Minibinder mutations against a Photobacterium GIY-YIG domain-containing protein

Target sequence: MSEQQSDLESSESSLNTEKLWYVYLIRTRSNSLYCGVTVDVERRFKQHQTGKQGAKSLKGKGPLTLAWSECIGNKRQAMQIEYRIKRLVKAKKEALIQGKWQVTSLLDSI

Starting binder, 74 residues: DEKVEKQIRQLEKSYEKQIRFLQRQIAAIKEEMKKTGKLDDPEKIQQIINLMNSIRNNHTSFIILLLRILKKAQ

The binder meets the target with two helices. Helix 1 runs past target Leu20, Tyr22 and Asp40 to a patch formed by Val41, Glu42, Phe45 and Leu66. Helix 2 follows the target strand that carries Ser69, Glu70 and Cys71, and also touches target Ile97.

All structures and binding outcomes here are computed predictions, and none has been measured. Each design adds one mutation to the running best, initially the starting binder, and is compared with it.

Design 1. The binder has tryptophan in place of Ser61, a helix 2 residue that hydrogen-bonds to target Glu70 and the Cys71 backbone while resting against Cys71. Predicted binding after this mutation is weaker. The tryptophan keeps the Cys71 contacts and reaches target Ile72, but loses the bond to Glu70. Its large ring is probably hard to accommodate so near the strand.

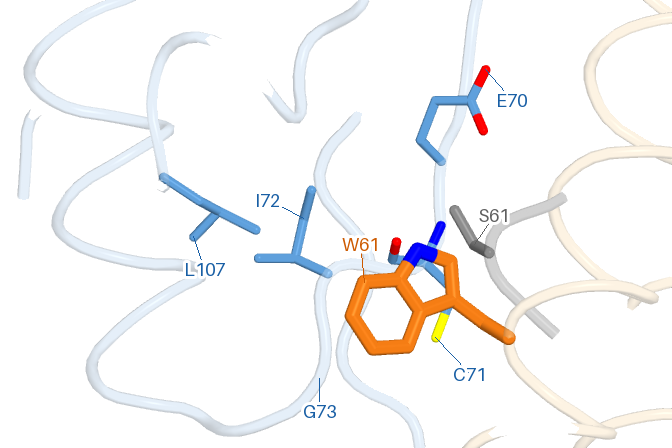
Tryptophan in place of binder Ser61 near target Glu70, Cys71 and Ile72, with the old side chain gray, the new one orange and target residues blue. In every panel, a dashed line is a polar contact in that particular model; some don't hold up in repeat predictions, and the text doesn't count them.

Design 2. Threonine goes in place of binder Ser54, which hydrogen-bonds from helix 2 to the backbone of target Ser69. With this mutation, binding is predicted to be better, and it is carried forward. The threonine packs against Ser69 without the earlier hydrogen bond. Its extra methyl group may fill space beside the strand that serine leaves empty.

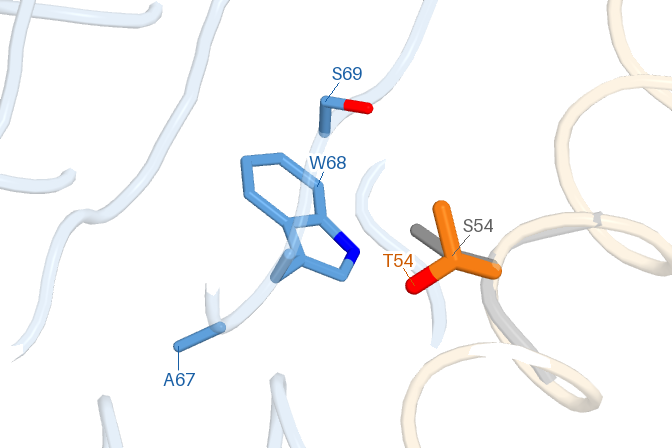
Threonine in place of binder Ser54, with target Ala67, Trp68 and Ser69.

Design 3. The binder has alanine in place of Asn57, a helix 2 residue that only grazes target Trp68, Glu70 and Gln102. The computed verdict is an improvement, so the alanine joins Thr54 in the running best. It just brushes Glu70 and Gln102, while binder Ser61 now packs against Glu70. Trimming an underused polar group may let the helix settle against the strand, and alanine also favors helical structure.

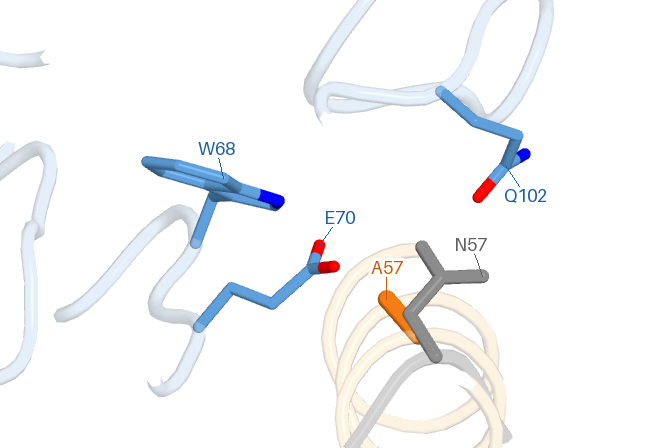
Alanine in place of binder Asn57, with target Trp68, Glu70 and Gln102.

Design 4. Arginine goes in place of binder Gln10, which lies in helix 1 against Glu18 of a target loop. This leaves predicted affinity about unchanged, and the glutamine stays. The arginine also lies against Glu18 but forms no salt bridge, suggesting that nearness to an opposite charge is not enough here.

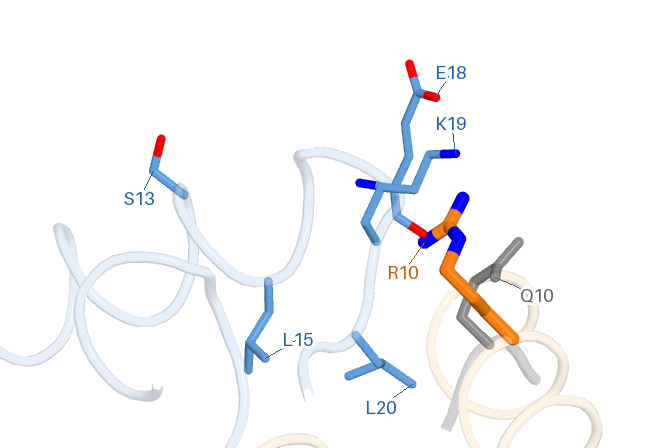
Arginine in place of binder Gln10, with target Glu18, Lys19 and Leu20.

Design 5. The binder has methionine in place of Leu11, which packs from helix 1 against target Leu20. Against the running best, the prediction is roughly equivalent, so leucine is retained. Methionine offers Leu20 a similar nonpolar surface. Elsewhere, binder Tyr15 gains a hydrogen bond to target Tyr22 and binder Asn58 engages target Glu70 and Cys71, while binder Asn53 loses its bond to the target Gln98 backbone, all with little net effect.

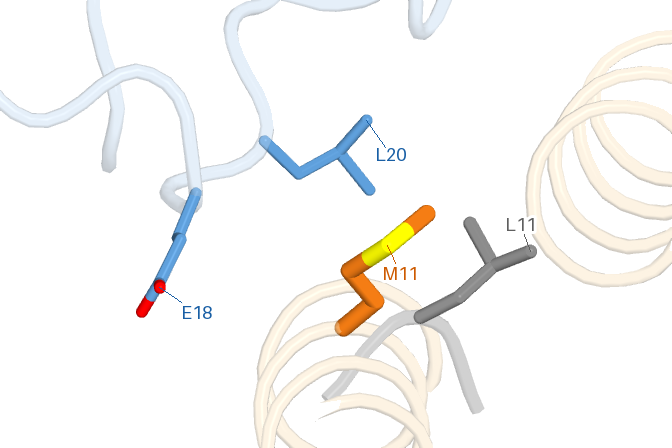
Methionine in place of binder Leu11, with target Glu18 and Leu20.

Design 6. Alanine goes in place of binder Ser61, which now both packs against and hydrogen-bonds to target Glu70 and Cys71. For this variant, modelled affinity holds about steady, and the serine stays. Alanine keeps only the packing against Glu70, while binder Asn58 picks up a bond to the Cys71 backbone. Small size seems to matter more at position 61 than the hydroxyl does.

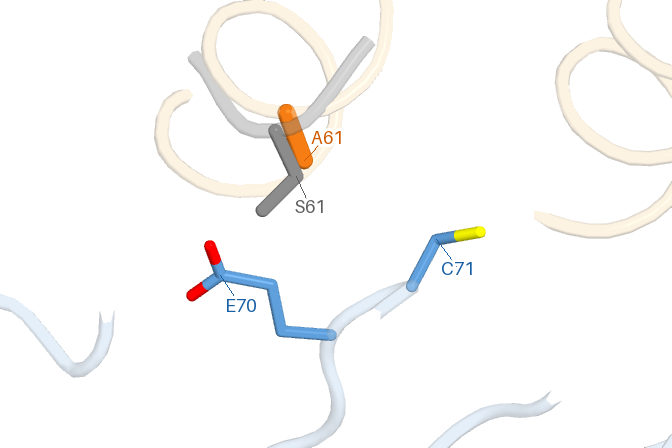
Alanine in place of binder Ser61, with target Glu70 and Cys71.

Design 7. The binder has phenylalanine in place of Leu22, a helix 1 residue in faint contact with target Leu66 and Ser69. Predicted binding after this mutation is much weaker. The ring packs against both residues, so added contact does not guarantee a better design. It may crowd the interface or disturb the packing between the binder's own helices.

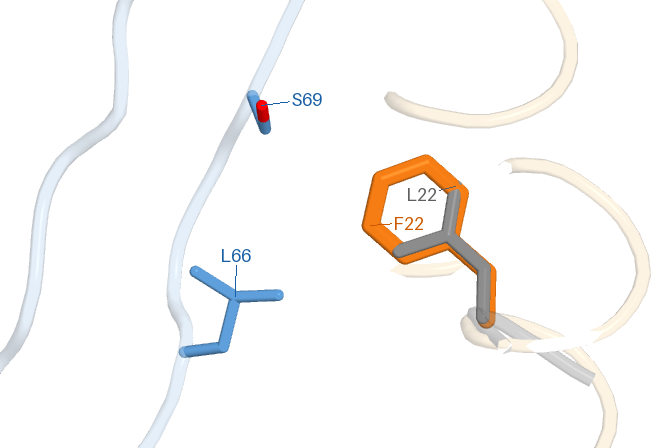
Phenylalanine in place of binder Leu22, with target Leu66 and Ser69.

Design 8. Leucine goes in place of binder Tyr15, which sits in helix 1 and only skims target Tyr22. If this mutation is made, binding is expected to be poorer. Leucine skims Tyr22 too, and binder Asn58 gains a bond to the target Cys71 backbone. These contacts do not explain the loss.

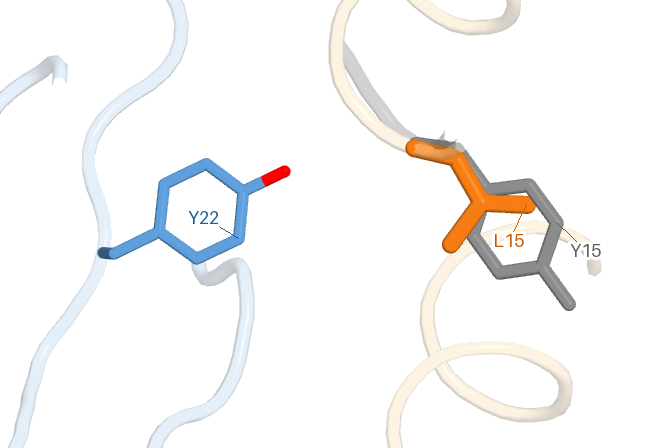
Leucine in place of binder Tyr15, with target Tyr22.

Design 9. The binder has glutamine in place of Leu11, the helix 1 partner of target Leu20. The computed verdict is essentially no change, and leucine is kept. Glutamine still packs against Leu20 and adds a hydrogen bond to the target Glu18 backbone. Binder Tyr15 and Asn58 gain contacts, while binder Asn53 loses its bond to target Gln98. Position 11 is apparently open enough to accept a polar tip.

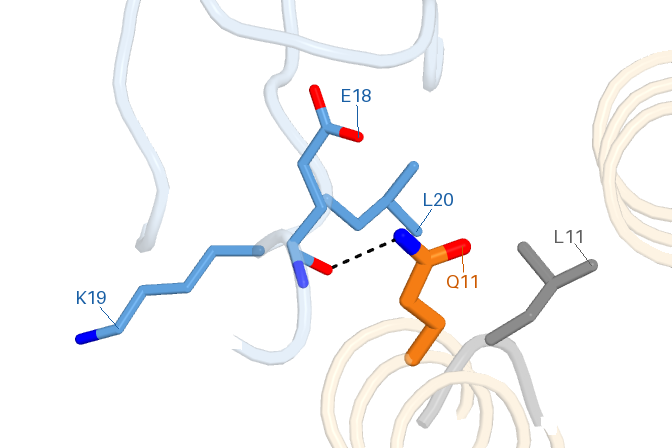
Glutamine in place of binder Leu11, with target Glu18, Lys19 and Leu20.

Design 10. Histidine goes in place of binder Asn50, which rests against target Ile97 from helix 2. This keeps predicted affinity about where it is, so the asparagine remains. Histidine rests against Ile97 as well, and the two side chains probably serve equally as cover for it. A salt bridge appears between binder Arg68 and target Asp108 without evident benefit.

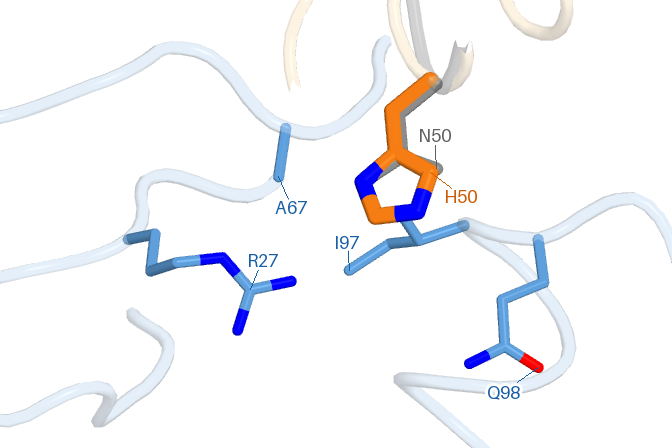
Histidine in place of binder Asn50, with target Arg27, Ala67, Ile97 and Gln98.

Design 11. The binder has lysine in place of Ser61, the small residue bonded to target Glu70 and Cys71. Compared with the running best, modelled binding is weaker. Lysine touches Cys71 and bonds to the target Ile72 backbone, but makes no salt bridge with Glu70. Binder Asn53, Thr54 and Leu65 lose contacts with target Gln98, Trp68 and Cys71, respectively. As with tryptophan, the likely problem is size, here apparently loosening helix 2 from the target.

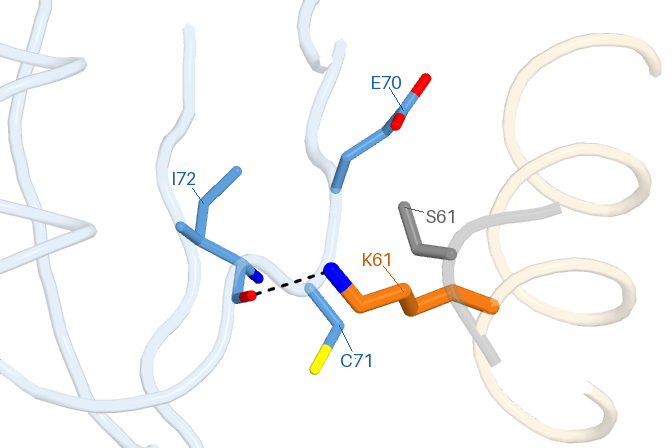
Lysine in place of binder Ser61, with target Glu70, Cys71 and Ile72.

Design 12. Glutamine goes in place of binder Phe21, whose ring reaches from helix 1 to target Val41, Glu42, Phe45 and Leu66. For this variant, predicted affinity declines sharply. Glutamine keeps Glu42 and hydrogen-bonds to target Asp40, and binder Arg68 pairs with target Asp108. These polar gains seem unable to make up for leaving the hydrophobic Val41, Phe45 and Leu66.

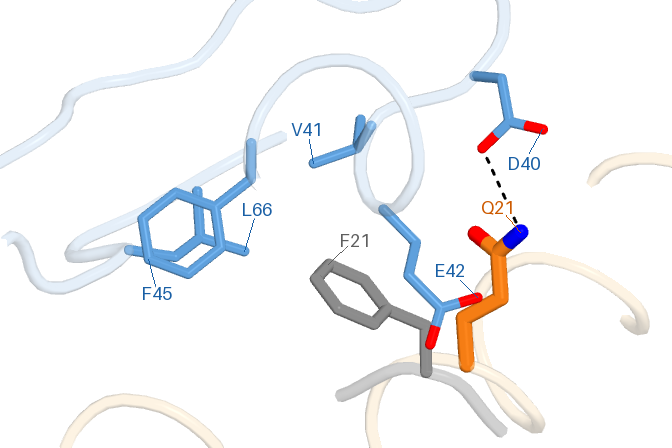
Glutamine in place of binder Phe21, with target Asp40, Val41, Glu42, Phe45 and Leu66.

Design 13. The binder has histidine in place of Phe21, the ring covering that same largely hydrophobic patch. Computed binding after this mutation is weaker, though the drop is smaller than with glutamine. Histidine holds on to target Val41 and Glu42 but misses Phe45 and Leu66. A smaller, more polar ring appears to do only part of phenylalanine's job.

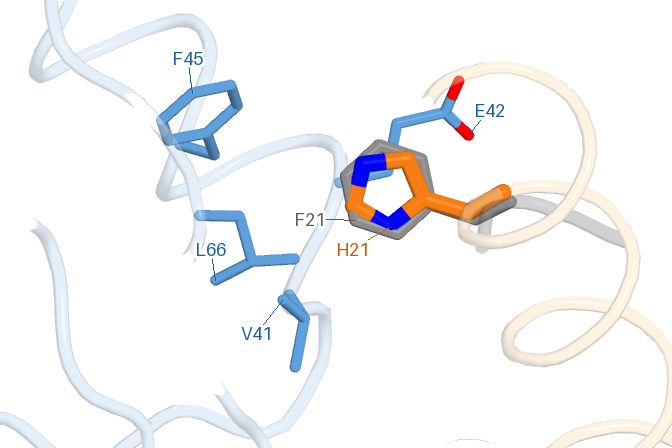
Histidine in place of binder Phe21, with target Val41, Glu42, Phe45 and Leu66.

Design 14. Arginine goes in place of binder Lys3, which lies at the start of helix 1 and has no lasting contact with the target. With this mutation, binding is predicted to be comparable, and the lysine stays. Arginine reaches target Asn16, but a touch so far out on the rim probably contributes little.

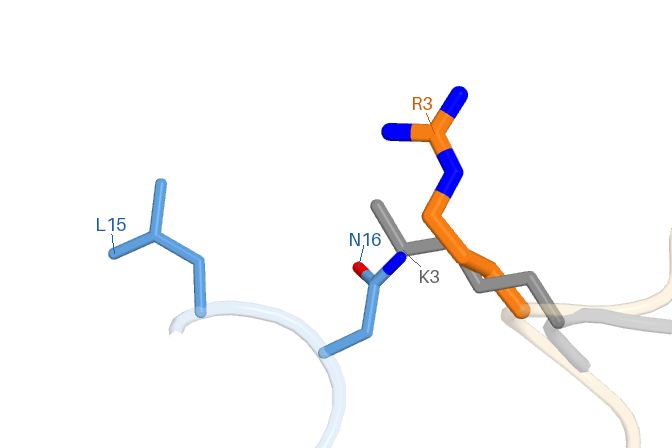
Arginine in place of binder Lys3, with target Leu15 and Asn16.

Design 15. The binder has glutamine in place of Asn58, which hydrogen-bonds from helix 2 to the backbone of target Ser69. The computed verdict is impaired binding. The amide, now on a side chain longer by one carbon, bonds to the backbone of target Glu70 instead. Asparagine's shorter reach seems a better match for the gap between helix and strand.

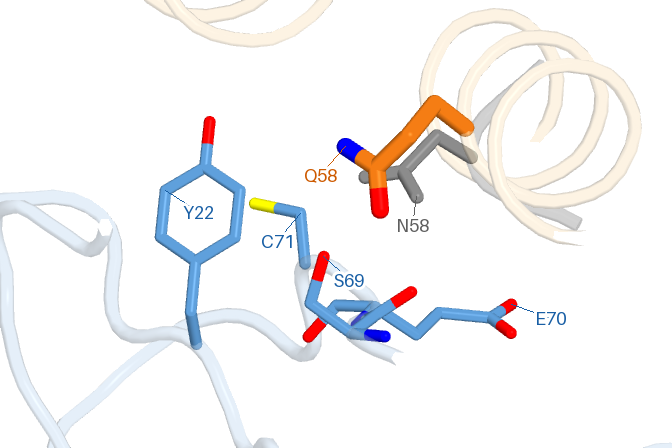
Glutamine in place of binder Asn58, with target Ser69, Glu70 and Cys71.

Design 16. Arginine goes in place of binder Ile64, which packs against target Thr104 from farther along helix 2. This raises predicted affinity, and the mutation is carried forward with Thr54 and Ala57. Arginine keeps the Thr104 contact and adds hydrogen bonds to the backbones of target Cys71 and Ile72. Its long stem probably stands in for isoleucine, while its guanidinium group supplies donors for the strand's carbonyls.

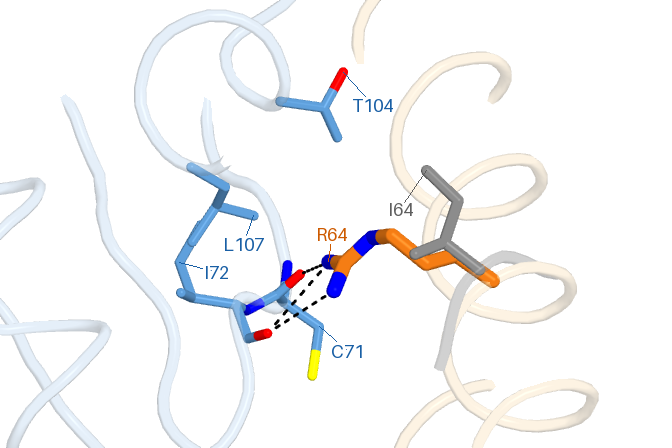
Arginine in place of binder Ile64, with target Cys71, Ile72, Thr104 and Leu107.

Design 17. The binder has tyrosine in place of Gln10, which in the current running best only brushes target Glu18 and Leu20. The two designs are about equivalent in predicted binding, so glutamine is retained. Tyrosine packs against target Lys19 and Leu20 and bonds to the Leu20 backbone. This loop may be too mobile for extra contacts to pay off, which would also fit the result with arginine here.

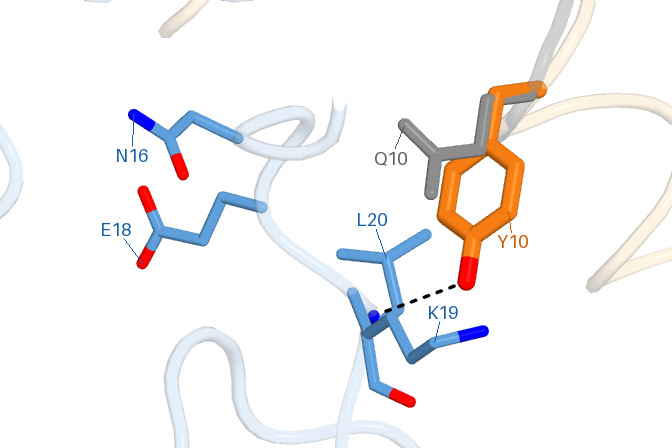
Tyrosine in place of binder Gln10, with target Glu18, Lys19 and Leu20.

Design 18. Arginine goes in place of binder Lys17, which forms a salt bridge from helix 1 to target Asp40. For this variant, modelled affinity stays about level, and the lysine is kept. Arginine preserves the bridge, packs against Asp40 and adds a bond to the target Val39 backbone. The positive charge, which both residues supply, is probably the useful feature.

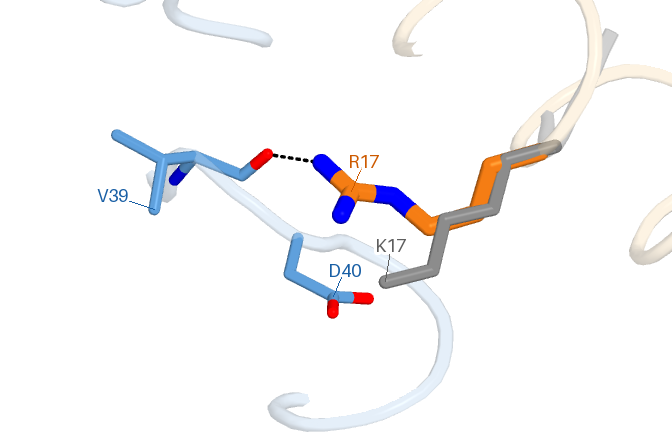
Arginine in place of binder Lys17, with target Val39 and Asp40.

The best overall is design 16, with threonine in place of Ser54, alanine in place of Asn57 and arginine in place of Ile64, all in helix 2. Its predicted binding is far better than the starting binder's, and its interface is modelled with confidence.

Final binder: DEKVEKQIRQLEKSYEKQIRFLQRQIAAIKEEMKKTGKLDDPEKIQQIINLMNTIRANHTSFIRLLLRILKKAQ

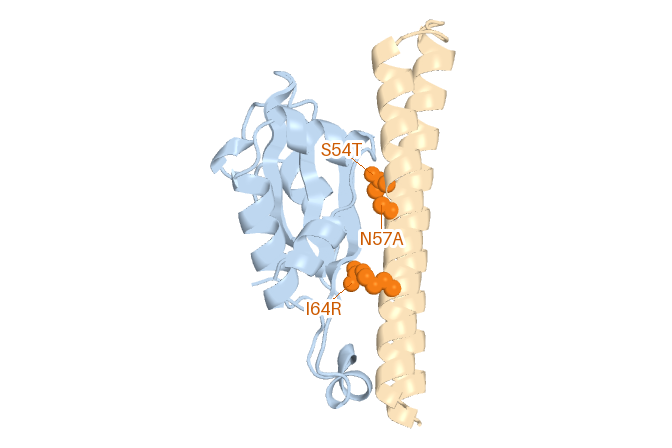
The whole final complex, with the target pale blue, the binder pale orange and the side chains that differ from the start as orange spheres.

On helix 1, the predictions favor a large nonpolar ring at binder position 21, covering target Val41, Phase-neighboring Glu42, Phe45 and Leu66. Positive charges at binder positions 17 and 24 pair with target Asp40 and Glu42, and binder Ser14 and Gln18 hydrogen-bond to target Tyr22 and Ser69. Positions 14, 18 and 24 are never varied, so their importance is inferred from contacts alone. Binder positions 3, 10, 11 and 50 tolerate the substitutions tried but gain nothing clear from them.

On helix 2, the predictions favor compact side chains along the target strand from Trp68 to Cys71: threonine at binder position 54, alanine at 57, asparagine at 58, and serine or alanine at 61. Length is favored at position 64, where arginine reaches the target backbone while still touching Thr104. The changes they disfavor are polar replacements for binder Phe21, phenylalanine at 22, leucine at 15, a longer amide at 58, and bulky or long side chains at 61.